# Antibody variants against ribonuclease VapC

The target is ribonuclease VapC from the Terrabacteria group.

Target sequence: MTVLDAYAVLALLKGEPAAEPVAQLLGDDPNVFLTPLGVAEVLDHLVRIEKATDEEAALDLAQLGLADPPALDETVATRAGLLRARHYHRTRRAVSLADCVVAVVARSAKTAVATSDPHLLELCHDEGIDVIVLPDSTGRIWSPPR

Starting antibody Fv, with each chain numbered sequentially: VH: QVQLQESGPGLVKPSETLSLTCTVSGFDISKIIAHWVRQAPGKGLEWLGVIDFAGFTRYNTPFTSRLTISVDTSKNQFSLKLSSVTAADTAVYYCARDHPFTLDHWGQGTLVTVSS VL: EIVLTQSPDFQSVTPKEKVTITCRASQSVQGLLHWYQQKPDQSPKLLIKHVSLLESGIPSRFSGSGSGTDFTLTINSLEAEDAATYYCQQSKSRLLTFGQGTKLEIK

Here is the predicted structure of the unmutated complex.
């Protein structure tokens, strides 16, 4: 199982450098998913930024063939909020609540987080959560500190 | 093993409606997103449209007034109707499965001739 | 809306040679460019997805490269069975388009 953040999905949809490795993950693993907040973020971006209709955005997401996400319940929300409280800094580690839901879900499912976001990658590294590092929009690959 | 098989009449008269079905086997149709693509004799591939398992469709612009794509999950079938056909609609018609923005499984195709 | 122009339209080729087919997009498709092979009297077959990712079961003599508007399909040691028409396809637009095709024949 692998959990994608919203940016990884958007990179596939937009053809950014992460598109190829994300497509590879989808081909190799039948259990790749996006969290419920990740779904919301992808749809908001497609409609508001990319100017898709609601129906077009829904079809774009459906075409990915993602596995059903685990539910966002109060336990996940509590853990995500406290995780963000431990890690958040507006410049040094600007992780969103959605990023923290991704990390919490990955830990609970004992699965990897696939992302290009250096802030989420740093959080996952410090928390001992497995990662699949994706290239960012410029093709750069994050490395752990040291 | 996903398999798709197109079927329908091989000959259609001008101004009538072309009607085809695509029968799916080896996979749960409620999880398939399907495309229709056609190829006129000696010509290239022309995308017609896509349908998801919930029945939401997107059609290529020239066909929006004539084309209807539908799904019947109880019969494991996708369907295509193209109204008001002319000789220009003579082609091999394919259905194909979507797999992240590519067409990874294609039917064998069925030739439809529009005879004047 | 996005036009894909392939080159050449036709090429007569010798087995074992390296063959290169190009696809040019009328506007950037980023990395959303894919390649299909269609042998005579057969359905198209997906070869390469997302510029360079080979579909399962495709021989390693096939490769793809490029970005933005200019893309290349390469066959590094042509075999007789590779005689076919090759199509590029973009998925950047919600209205999918194919190139006009490149037909390869064996000399």
């Amino acid at each position: 199982m692998t959990v994608l953040d919203a940016y990884a999905v958007l990179a596939l949809l937009k053809g950014e450098p992460a598109a190829e490795p994300v497509a590879q993950l989808l081909g190799d693993d039948p259990n790749v998913f996006l969290t419920p907040l990740g779904v919301a973020e992808v749809l908001d971006h497609l409609v508001r930024i990319e100017k898709a209709t609601d129906e077009e955005a829904a079809l774009d997401l459906a075409q990915l063939g993602l596995a059903d996400p685990p539910a966002l319940d109060e336990t996940v929300a509590t853990r995500a909020g406290l995780l963000r409280a431990r890690h958040y800094h507006r410049t040094r580690r600007a992780v969103s609540l959605a990023d923290c839901v991704v990390a919490v879900v990955a830990r609970s499912a004992k699965t990897a987080v696939a992302t290009s976001d250096p802030h989420l990658l740093e959080l996952c590294h410090d928390e001992g959560i497995d990662v699949i590092v994706l290239p960012d929009s410029t093709g750069r690959i994050w490395s752990p500190p040291r | 093993q996903v398999q798709l098989q197109e079927s329908g009449p091989g000959l259609v008269k001008p101004s009538e409606t072309l009607s085809l079905t695509c029968t799916v086997s080896g996979f749960d149709i409620s999880k398939i997103i399907a495309h229709w693509v056609r190829q006129a004799p000696g010509k290239g591939l022309e995308w017609l449209g896509v349908i998801d398992f919930a029945g939401f469709t997107r059609y290529n612009t020239p066909f929006t007034s004539r084309l209807t794509i539908s799904v019947d999950t109880s019969k494991n079938q996708f369907s295509l109707k193209l109204s008001s056909v002319t000789a220009a609609d003579t082609a091999v018609y394919y259905c194909a499965r979507d797999h992240p923005f590519t067409l990874d499984h294609w039917g064998q195709g069925t030739l439809v001739t529009v005879s004047s | 809306e996005i036009v894909l122009t392939q080159s050449p339209d036709f090429q007569s080729v010798t087995p074992k040679e390296k063959v290169t087919i190009t696809c040019r997009a009328s506007q950037s498709v980023q990395g959303l460019l894919h390649w299909y092979q269609q042998k005579p009297d057969q359905s198209p077959k997906l070869l390469i997805k997302h510029v360079s990712l080979l579909e399962s079961g495709i021989p390693s003599r096939f490769s793809g490269s490029g970005s933005g508007t200019d893309f290349t399909l390469t066959i590094n040691s042509l075999e007789a069975e590779d005689a076919a028409t090759y199509y590029c396809q973009q998925s950047k637009s919600r209205l999918l388009t194919f190139g006009q095709g490149t037909k390869l024949e064996i000399k």

Every structure and binding outcome described here is computed, and none has been measured.

## The heavy-chain loops and CDR-L3

Round 1. What happens when heavy-chain His99, in CDR-H3, is mutated to Leu?

Result: Predicted binding is essentially unchanged, so the starting antibody remains the working design. Histidine only grazes target Gly27, and leucine only grazes target Gln63, which suggests that neither contributes much here.

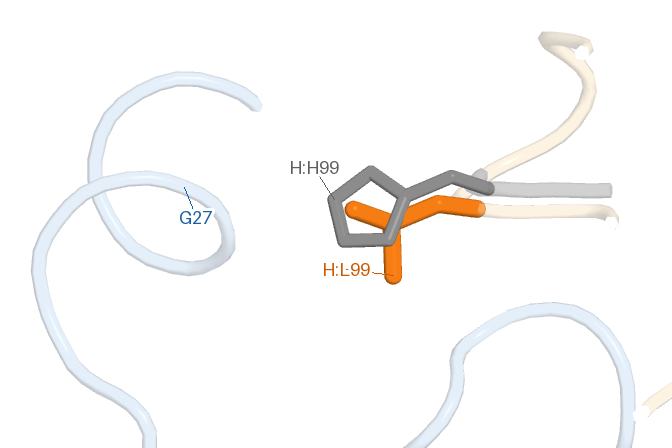
Heavy-chain His99 to Leu near target Gly27, with the old side chain gray, the new one orange and the target blue. These views use one predicted model apiece and draw its polar contacts as dashes; the text goes by what most predictions agree on, which may be fewer bonds.

Round 2. How does heavy-chain Phe56 to Glu, in CDR-H2, fare?

Result: It is predicted to diminish binding sharply. The ring rests against target Glu55 and Leu59, whereas the variant cannot be placed reliably. Glutamate probably sacrifices nonpolar packing while bringing negative charge to an acidic helix.

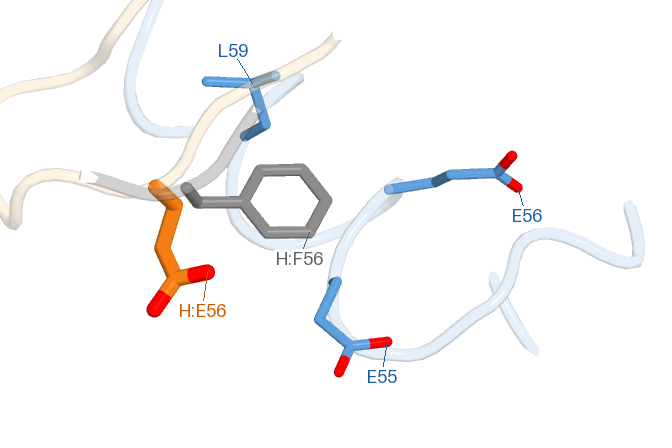
Heavy-chain Phe56 to Glu, with target Glu55, Glu56 and Leu59.

Round 3. What follows from light-chain Arg94 to Lys, in CDR-L3?

Result: Modelled binding stays about level, and arginine is retained. Lysine preserves the salt bridge to target Asp60, though packing on target Glu56 and a few other light-chain contacts disappear. The positive charge seems to matter more than its carrier.

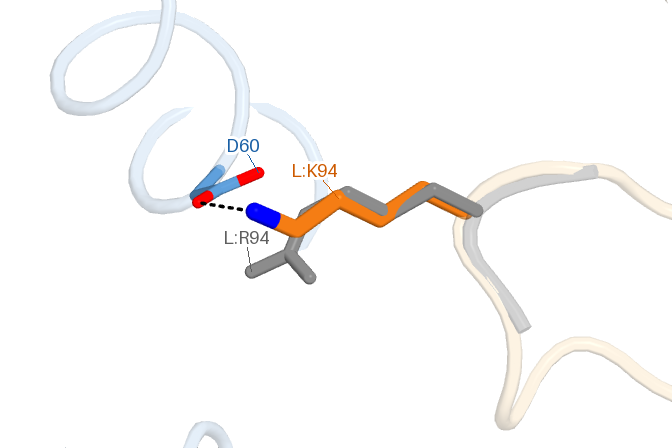
Light-chain Arg94 to Lys, with target Asp60.

Round 4. What is the effect of pairing heavy-chain Phe56 to Ile with heavy-chain Phe101 to Pro?

Result: The pair is predicted to diminish binding greatly. It removes one ring from target Glu55 and Leu59 and another from target Leu13, Gln63 and Leu64, and no dependable pose emerges. Proline may also distort CDR-H3, but the two effects cannot be separated.

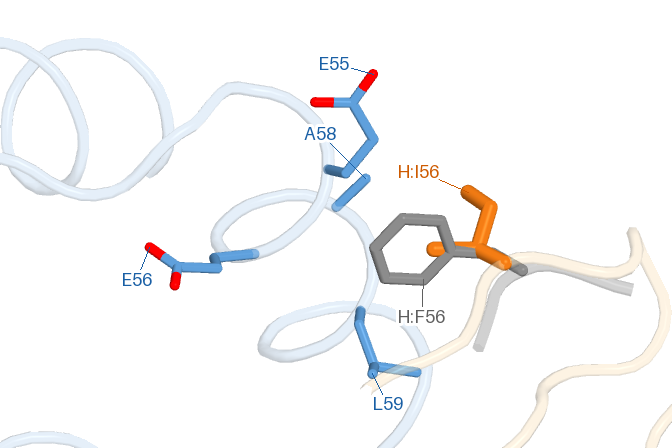
Heavy-chain Phe56 to Ile, with target Glu55, Glu56, Ala58 and Leu59.

## The light-chain loops and CDR-H2

Round 5. What if light-chain Leu32 to Tyr, in CDR-L1, accompanies light-chain Arg94 to Lys?

Result: Binding is predicted to diminish steeply. Leucine lies against target Gly15 and arginine pairs with target Asp60, but the variant's contacts are uncertain. Since lysine alone is tolerated, suspicion falls on the tyrosine, which may be too bulky beside the target backbone.

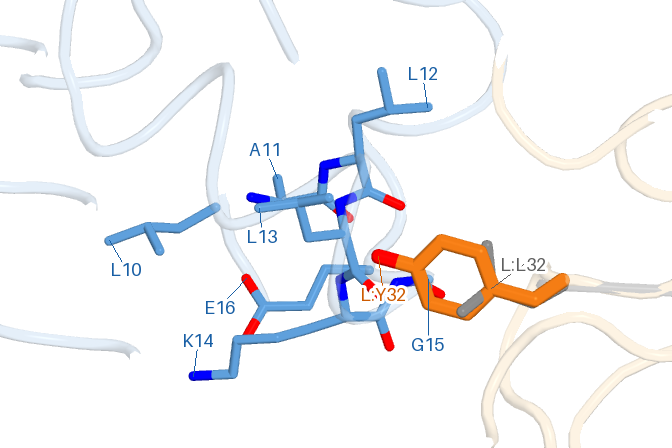
Light-chain Leu32 to Tyr, beside target residues Leu10 through Glu16.

Round 6. How does the design respond to heavy-chain Asp52 to Ile?

Result: This mutation is predicted to diminish binding. The CDR-H2 aspartate touches target Leu59, and the isoleucine variant has no trustworthy pose. A nonpolar neighbor might seem to suit isoleucine, so that contact does not explain the loss.

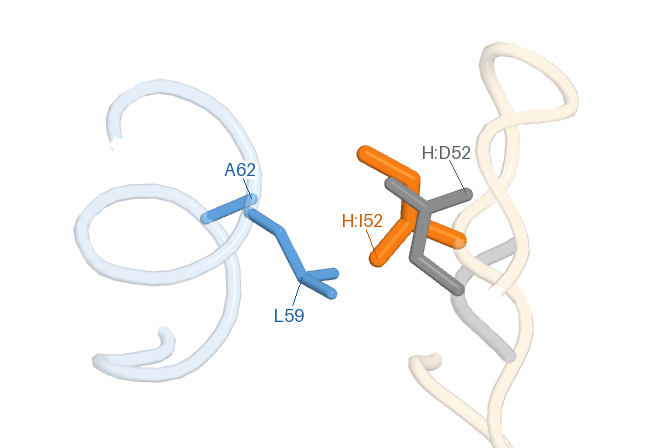
Heavy-chain Asp52 to Ile, with target Leu59 and Ala62.

Round 7. What do heavy-chain Phe56 to Glu and Arg58 to Tyr do together?

Result: They are predicted to diminish binding severely. Arginine hydrogen-bonds to the backbone of target Glu56, leans on target Leu59 and forms a salt bridge with target Asp60, which tyrosine cannot do. The variant's placement is unresolved, and because the glutamate is already damaging alone, tyrosine's share is unknown.

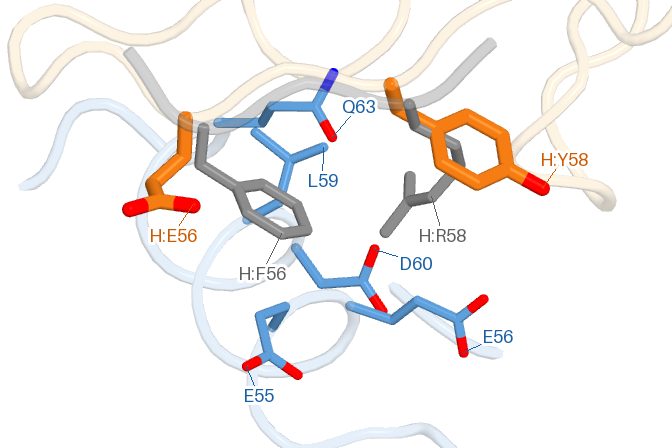
Heavy-chain Arg58 to Tyr and Phe56 to Glu, with target Glu55, Glu56, Leu59, Asp60 and Gln63.

Round 8. What comes of light-chain Leu53 to Phe, in CDR-L2?

Result: Predicted binding diminishes. Leucine fits against Glu20, Ala23 and Gln24 on a target helix, while phenylalanine yields no convincing arrangement. A larger, rigid ring may match this surface less well.

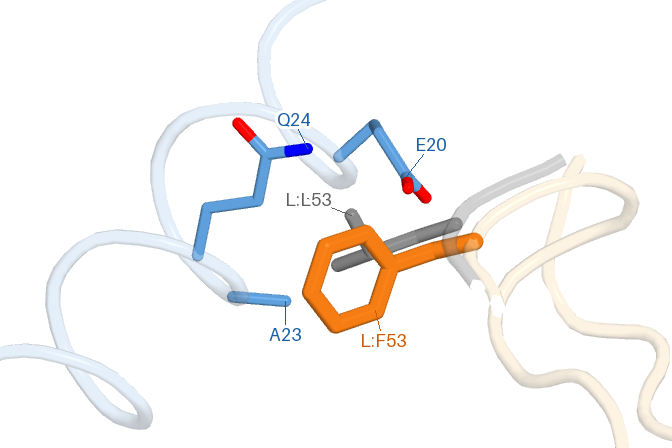
Light-chain Leu53 to Phe, with target Glu20, Ala23 and Gln24.

## CDR-L1 and CDR-L3

Round 9. How do light-chain Gln30 to Ile and Leu32 to Tyr fare as a pair?

Result: Together they are predicted to diminish binding. Both original residues touch target Gly15, and where their replacements sit is unclear. Crowding by tyrosine is again plausible, although neither mutation is tested alone.

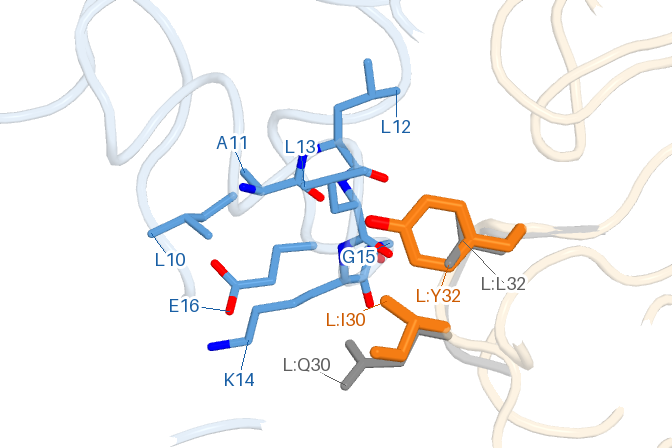
Light-chain Leu32 to Tyr and Gln30 to Ile, beside target residues Leu10 through Glu16.

Round 10. What happens with light-chain Lys92 to Tyr?

Result: It is predicted to boost binding and enters the working design. Lysine only brushes target Lys14, whereas tyrosine settles against target Gly15. Replacing a positive charge near another with a neutral packing surface may explain the gain.

Elsewhere, light-chain Leu32, His50 and Leu53 gain contacts with target Leu12, Gln24 and Gly27, respectively, while CDR-H3 gives up some packing.

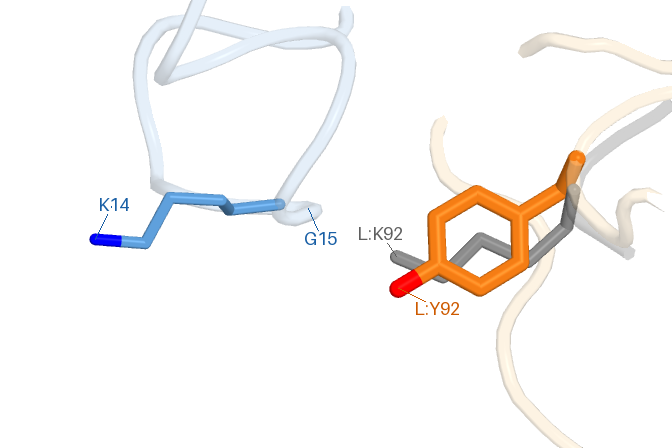
Light-chain Lys92 to Tyr, with target Lys14 and Gly15.

Round 11. On this working design, what does light-chain Leu32 to Asn do?

Result: Binding is predicted to diminish sharply. Leucine presses against target Leu12, but the polar asparagine merely skims target Leu12 through Gly15. The antibody shifts, and heavy-chain Lys31 loses a salt bridge with target Asp68. Leucine's nonpolar contact may help hold the Fv in position.

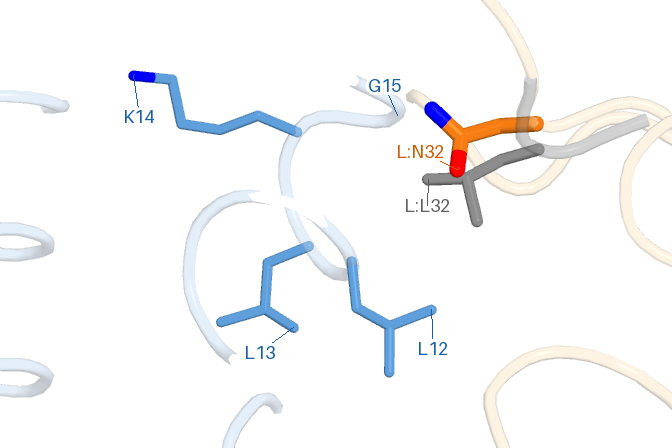
Light-chain Leu32 to Asn, with target Leu12, Leu13, Lys14 and Gly15.

Round 12. What is the outcome of light-chain Arg94 to Glu?

Result: The charge reversal is predicted to diminish binding greatly. Arginine forms a salt bridge with target Asp60, and glutamate leaves no credible pose. Given that lysine is tolerated, repulsion from target Asp60 and Glu56 is a likely cause.

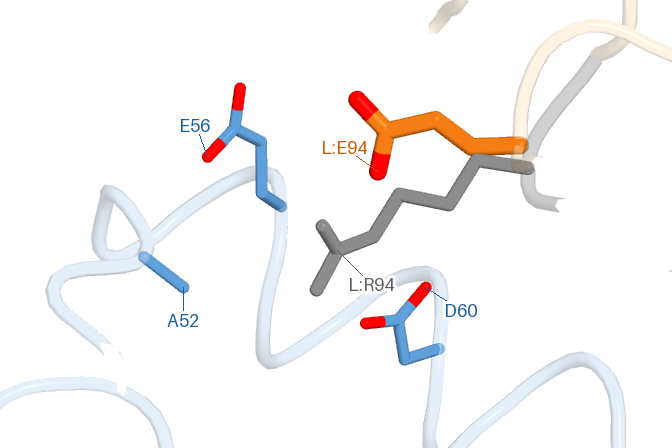
Light-chain Arg94 to Glu, with target Ala52, Glu56 and Asp60.

Round 13. How does light-chain Leu32 to Phe compare with the working design?

Result: It is predicted to diminish binding, so leucine stays. The ring still reaches target Leu12, but hydrogen bonds from heavy-chain Arg58 to target Gln63 and from light-chain His50 to target Gln24 vanish. Despite some new packing elsewhere, the added bulk appears to unsettle the fit.

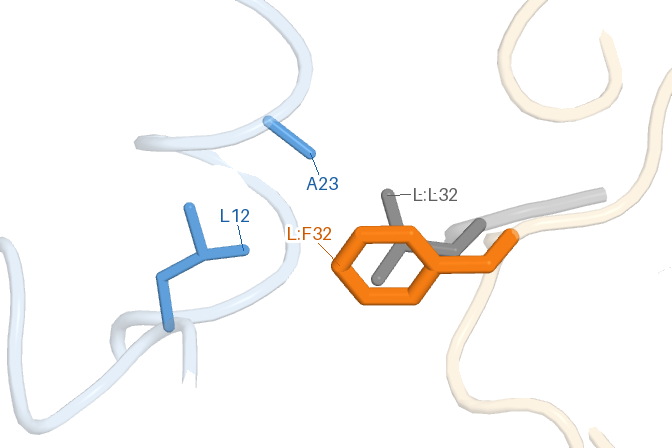
Light-chain Leu32 to Phe, with target Leu12 and Ala23.

## CDR-H3, CDR-H1 and CDR-L2

Round 14. What follows when heavy-chain Pro100 to Ala is combined with heavy-chain Phe101 to Leu?

Result: The pair is predicted to boost binding, and both mutations are carried forward. Where proline touches target Leu64, alanine meets target Leu26 and makes a backbone-to-backbone hydrogen bond with target Gln63. Leucine keeps the ring's contacts with target Leu12 and Gln63 and trades target Leu64 for Leu13.

The pose shifts, costing heavy-chain Arg58 its links to target Asp60 and Gln63. A more flexible, less bulky loop may settle better, but neither mutation can take the credit alone.

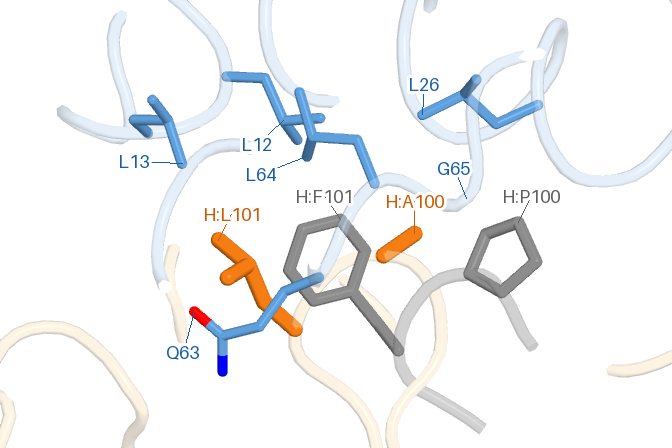
Heavy-chain Phe101 to Leu and Pro100 to Ala, with target Leu12, Leu13, Leu26, Gln63 and Leu64.

Round 15. What does heavy-chain Ile33 to Val, in CDR-H1, change?

Result: Valine is predicted to boost binding and joins the working design. Both side chains contact target Leu59, Ala62 and Gln63. However, heavy-chain Arg58 regains its salt bridge with target Asp60, and heavy-chain Leu101 reaches target Leu64. Being one carbon smaller may let valine seat the helix more snugly.

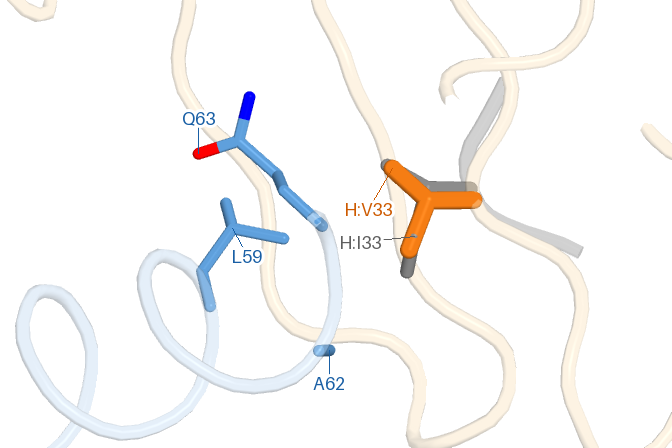
Heavy-chain Ile33 to Val, with target Leu59, Ala62 and Gln63.

Round 16. How does heavy-chain Ala100 to Met fare alongside light-chain Leu53 to Lys?

Result: Predicted binding diminishes steeply. Methionine touches target Leu26 and Gly65 but lacks alanine's backbone bond to target Gln63. Lysine meets target Gly27 instead of Glu20, Ala23 and Gln24. The antibody moves, and heavy-chain Val33 loses packing on target Leu59 and Gln63. Either mutation, or both, could be responsible.

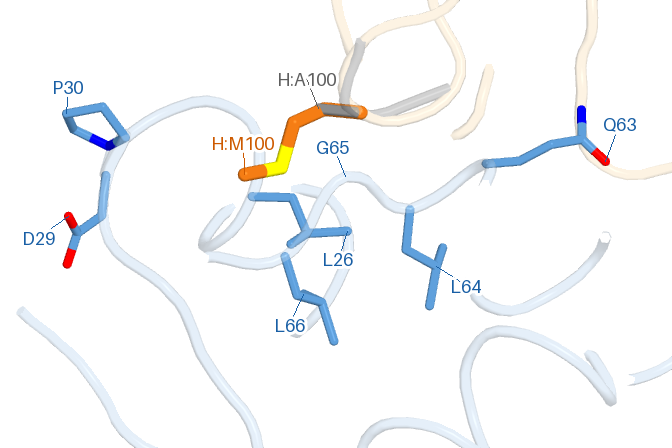
Heavy-chain Ala100 to Met, with target Leu26, Gln63, Leu64 and Gly65.

Round 17. What is the effect of heavy-chain Leu101 to Ile?

Result: Binding is expected to stay about the same, and the working design keeps leucine. Isoleucine holds target Leu12 and Gln63 but releases target Leu13 and Leu64. A new contact between heavy-chain His99 and target Gly65 may compensate.

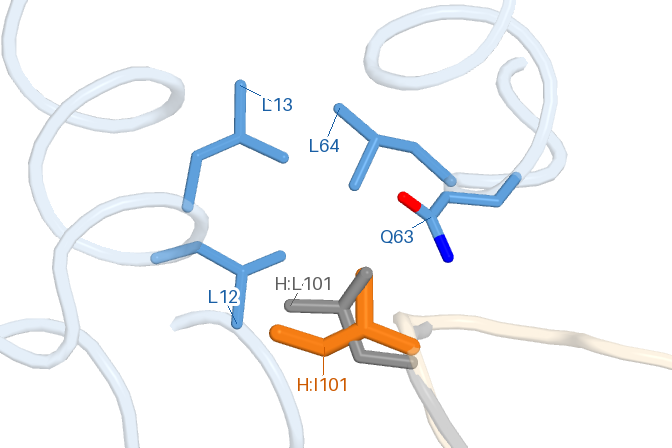
Heavy-chain Leu101 to Ile, with target Leu12, Leu13, Gln63 and Leu64.

## The whole interface

The best design combines light-chain Lys92 to Tyr with heavy-chain Ile33 to Val, Pro100 to Ala and Phe101 to Leu. Together, these are predicted to boost binding greatly over the start.

Final sequence: VH: QVQLQESGPGLVKPSETLSLTCTVSGFDISKIVAHWVRQAPGKGLEWLGVIDFAGFTRYNTPFTSRLTISVDTSKNQFSLKLSSVTAADTAVYYCARDHALTLDHWGQGTLVTVSS VL: EIVLTQSPDFQSVTPKEKVTITCRASQSVQGLLHWYQQKPDQSPKLLIKHVSLLESGIPSRFSGSGSGTDFTLTINSLEAEDAATYYCQQSYSRLLTFGQGTKLEIK

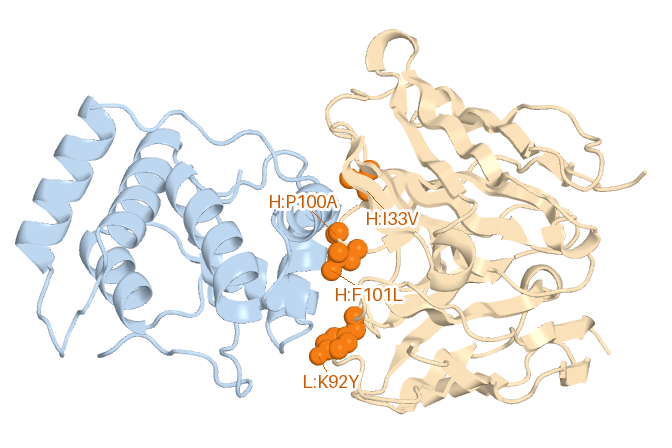
The final complex, with the target pale blue, the antibody pale orange and side chains that differ from the start as orange spheres.

Along the target helix from Glu55 to Leu64, the predictions favor close packing supported by positive charge. That means a compact valine at heavy-chain position 33, phenylalanine at heavy-chain 56, and arginine or lysine at light-chain 94. Heavy-chain Asp52 is preferred to isoleucine, and heavy-chain Arg58 and Asp98 supply polar contacts, though neither is tested alone.

Against target Leu12, Leu13, Leu26 and Leu64, the favored CDR-H3 pairs a small alanine at heavy-chain 100 with leucine or isoleucine at 101. The light chain does best with leucine at 32 and tyrosine at 92 beside target Gly15, and with leucine at 53 against the neighboring helix.

The predictions argue against negative charge at heavy-chain 56 or light-chain 94, aromatic bulk at light-chain 32 or 53, and a polar asparagine at light-chain 32.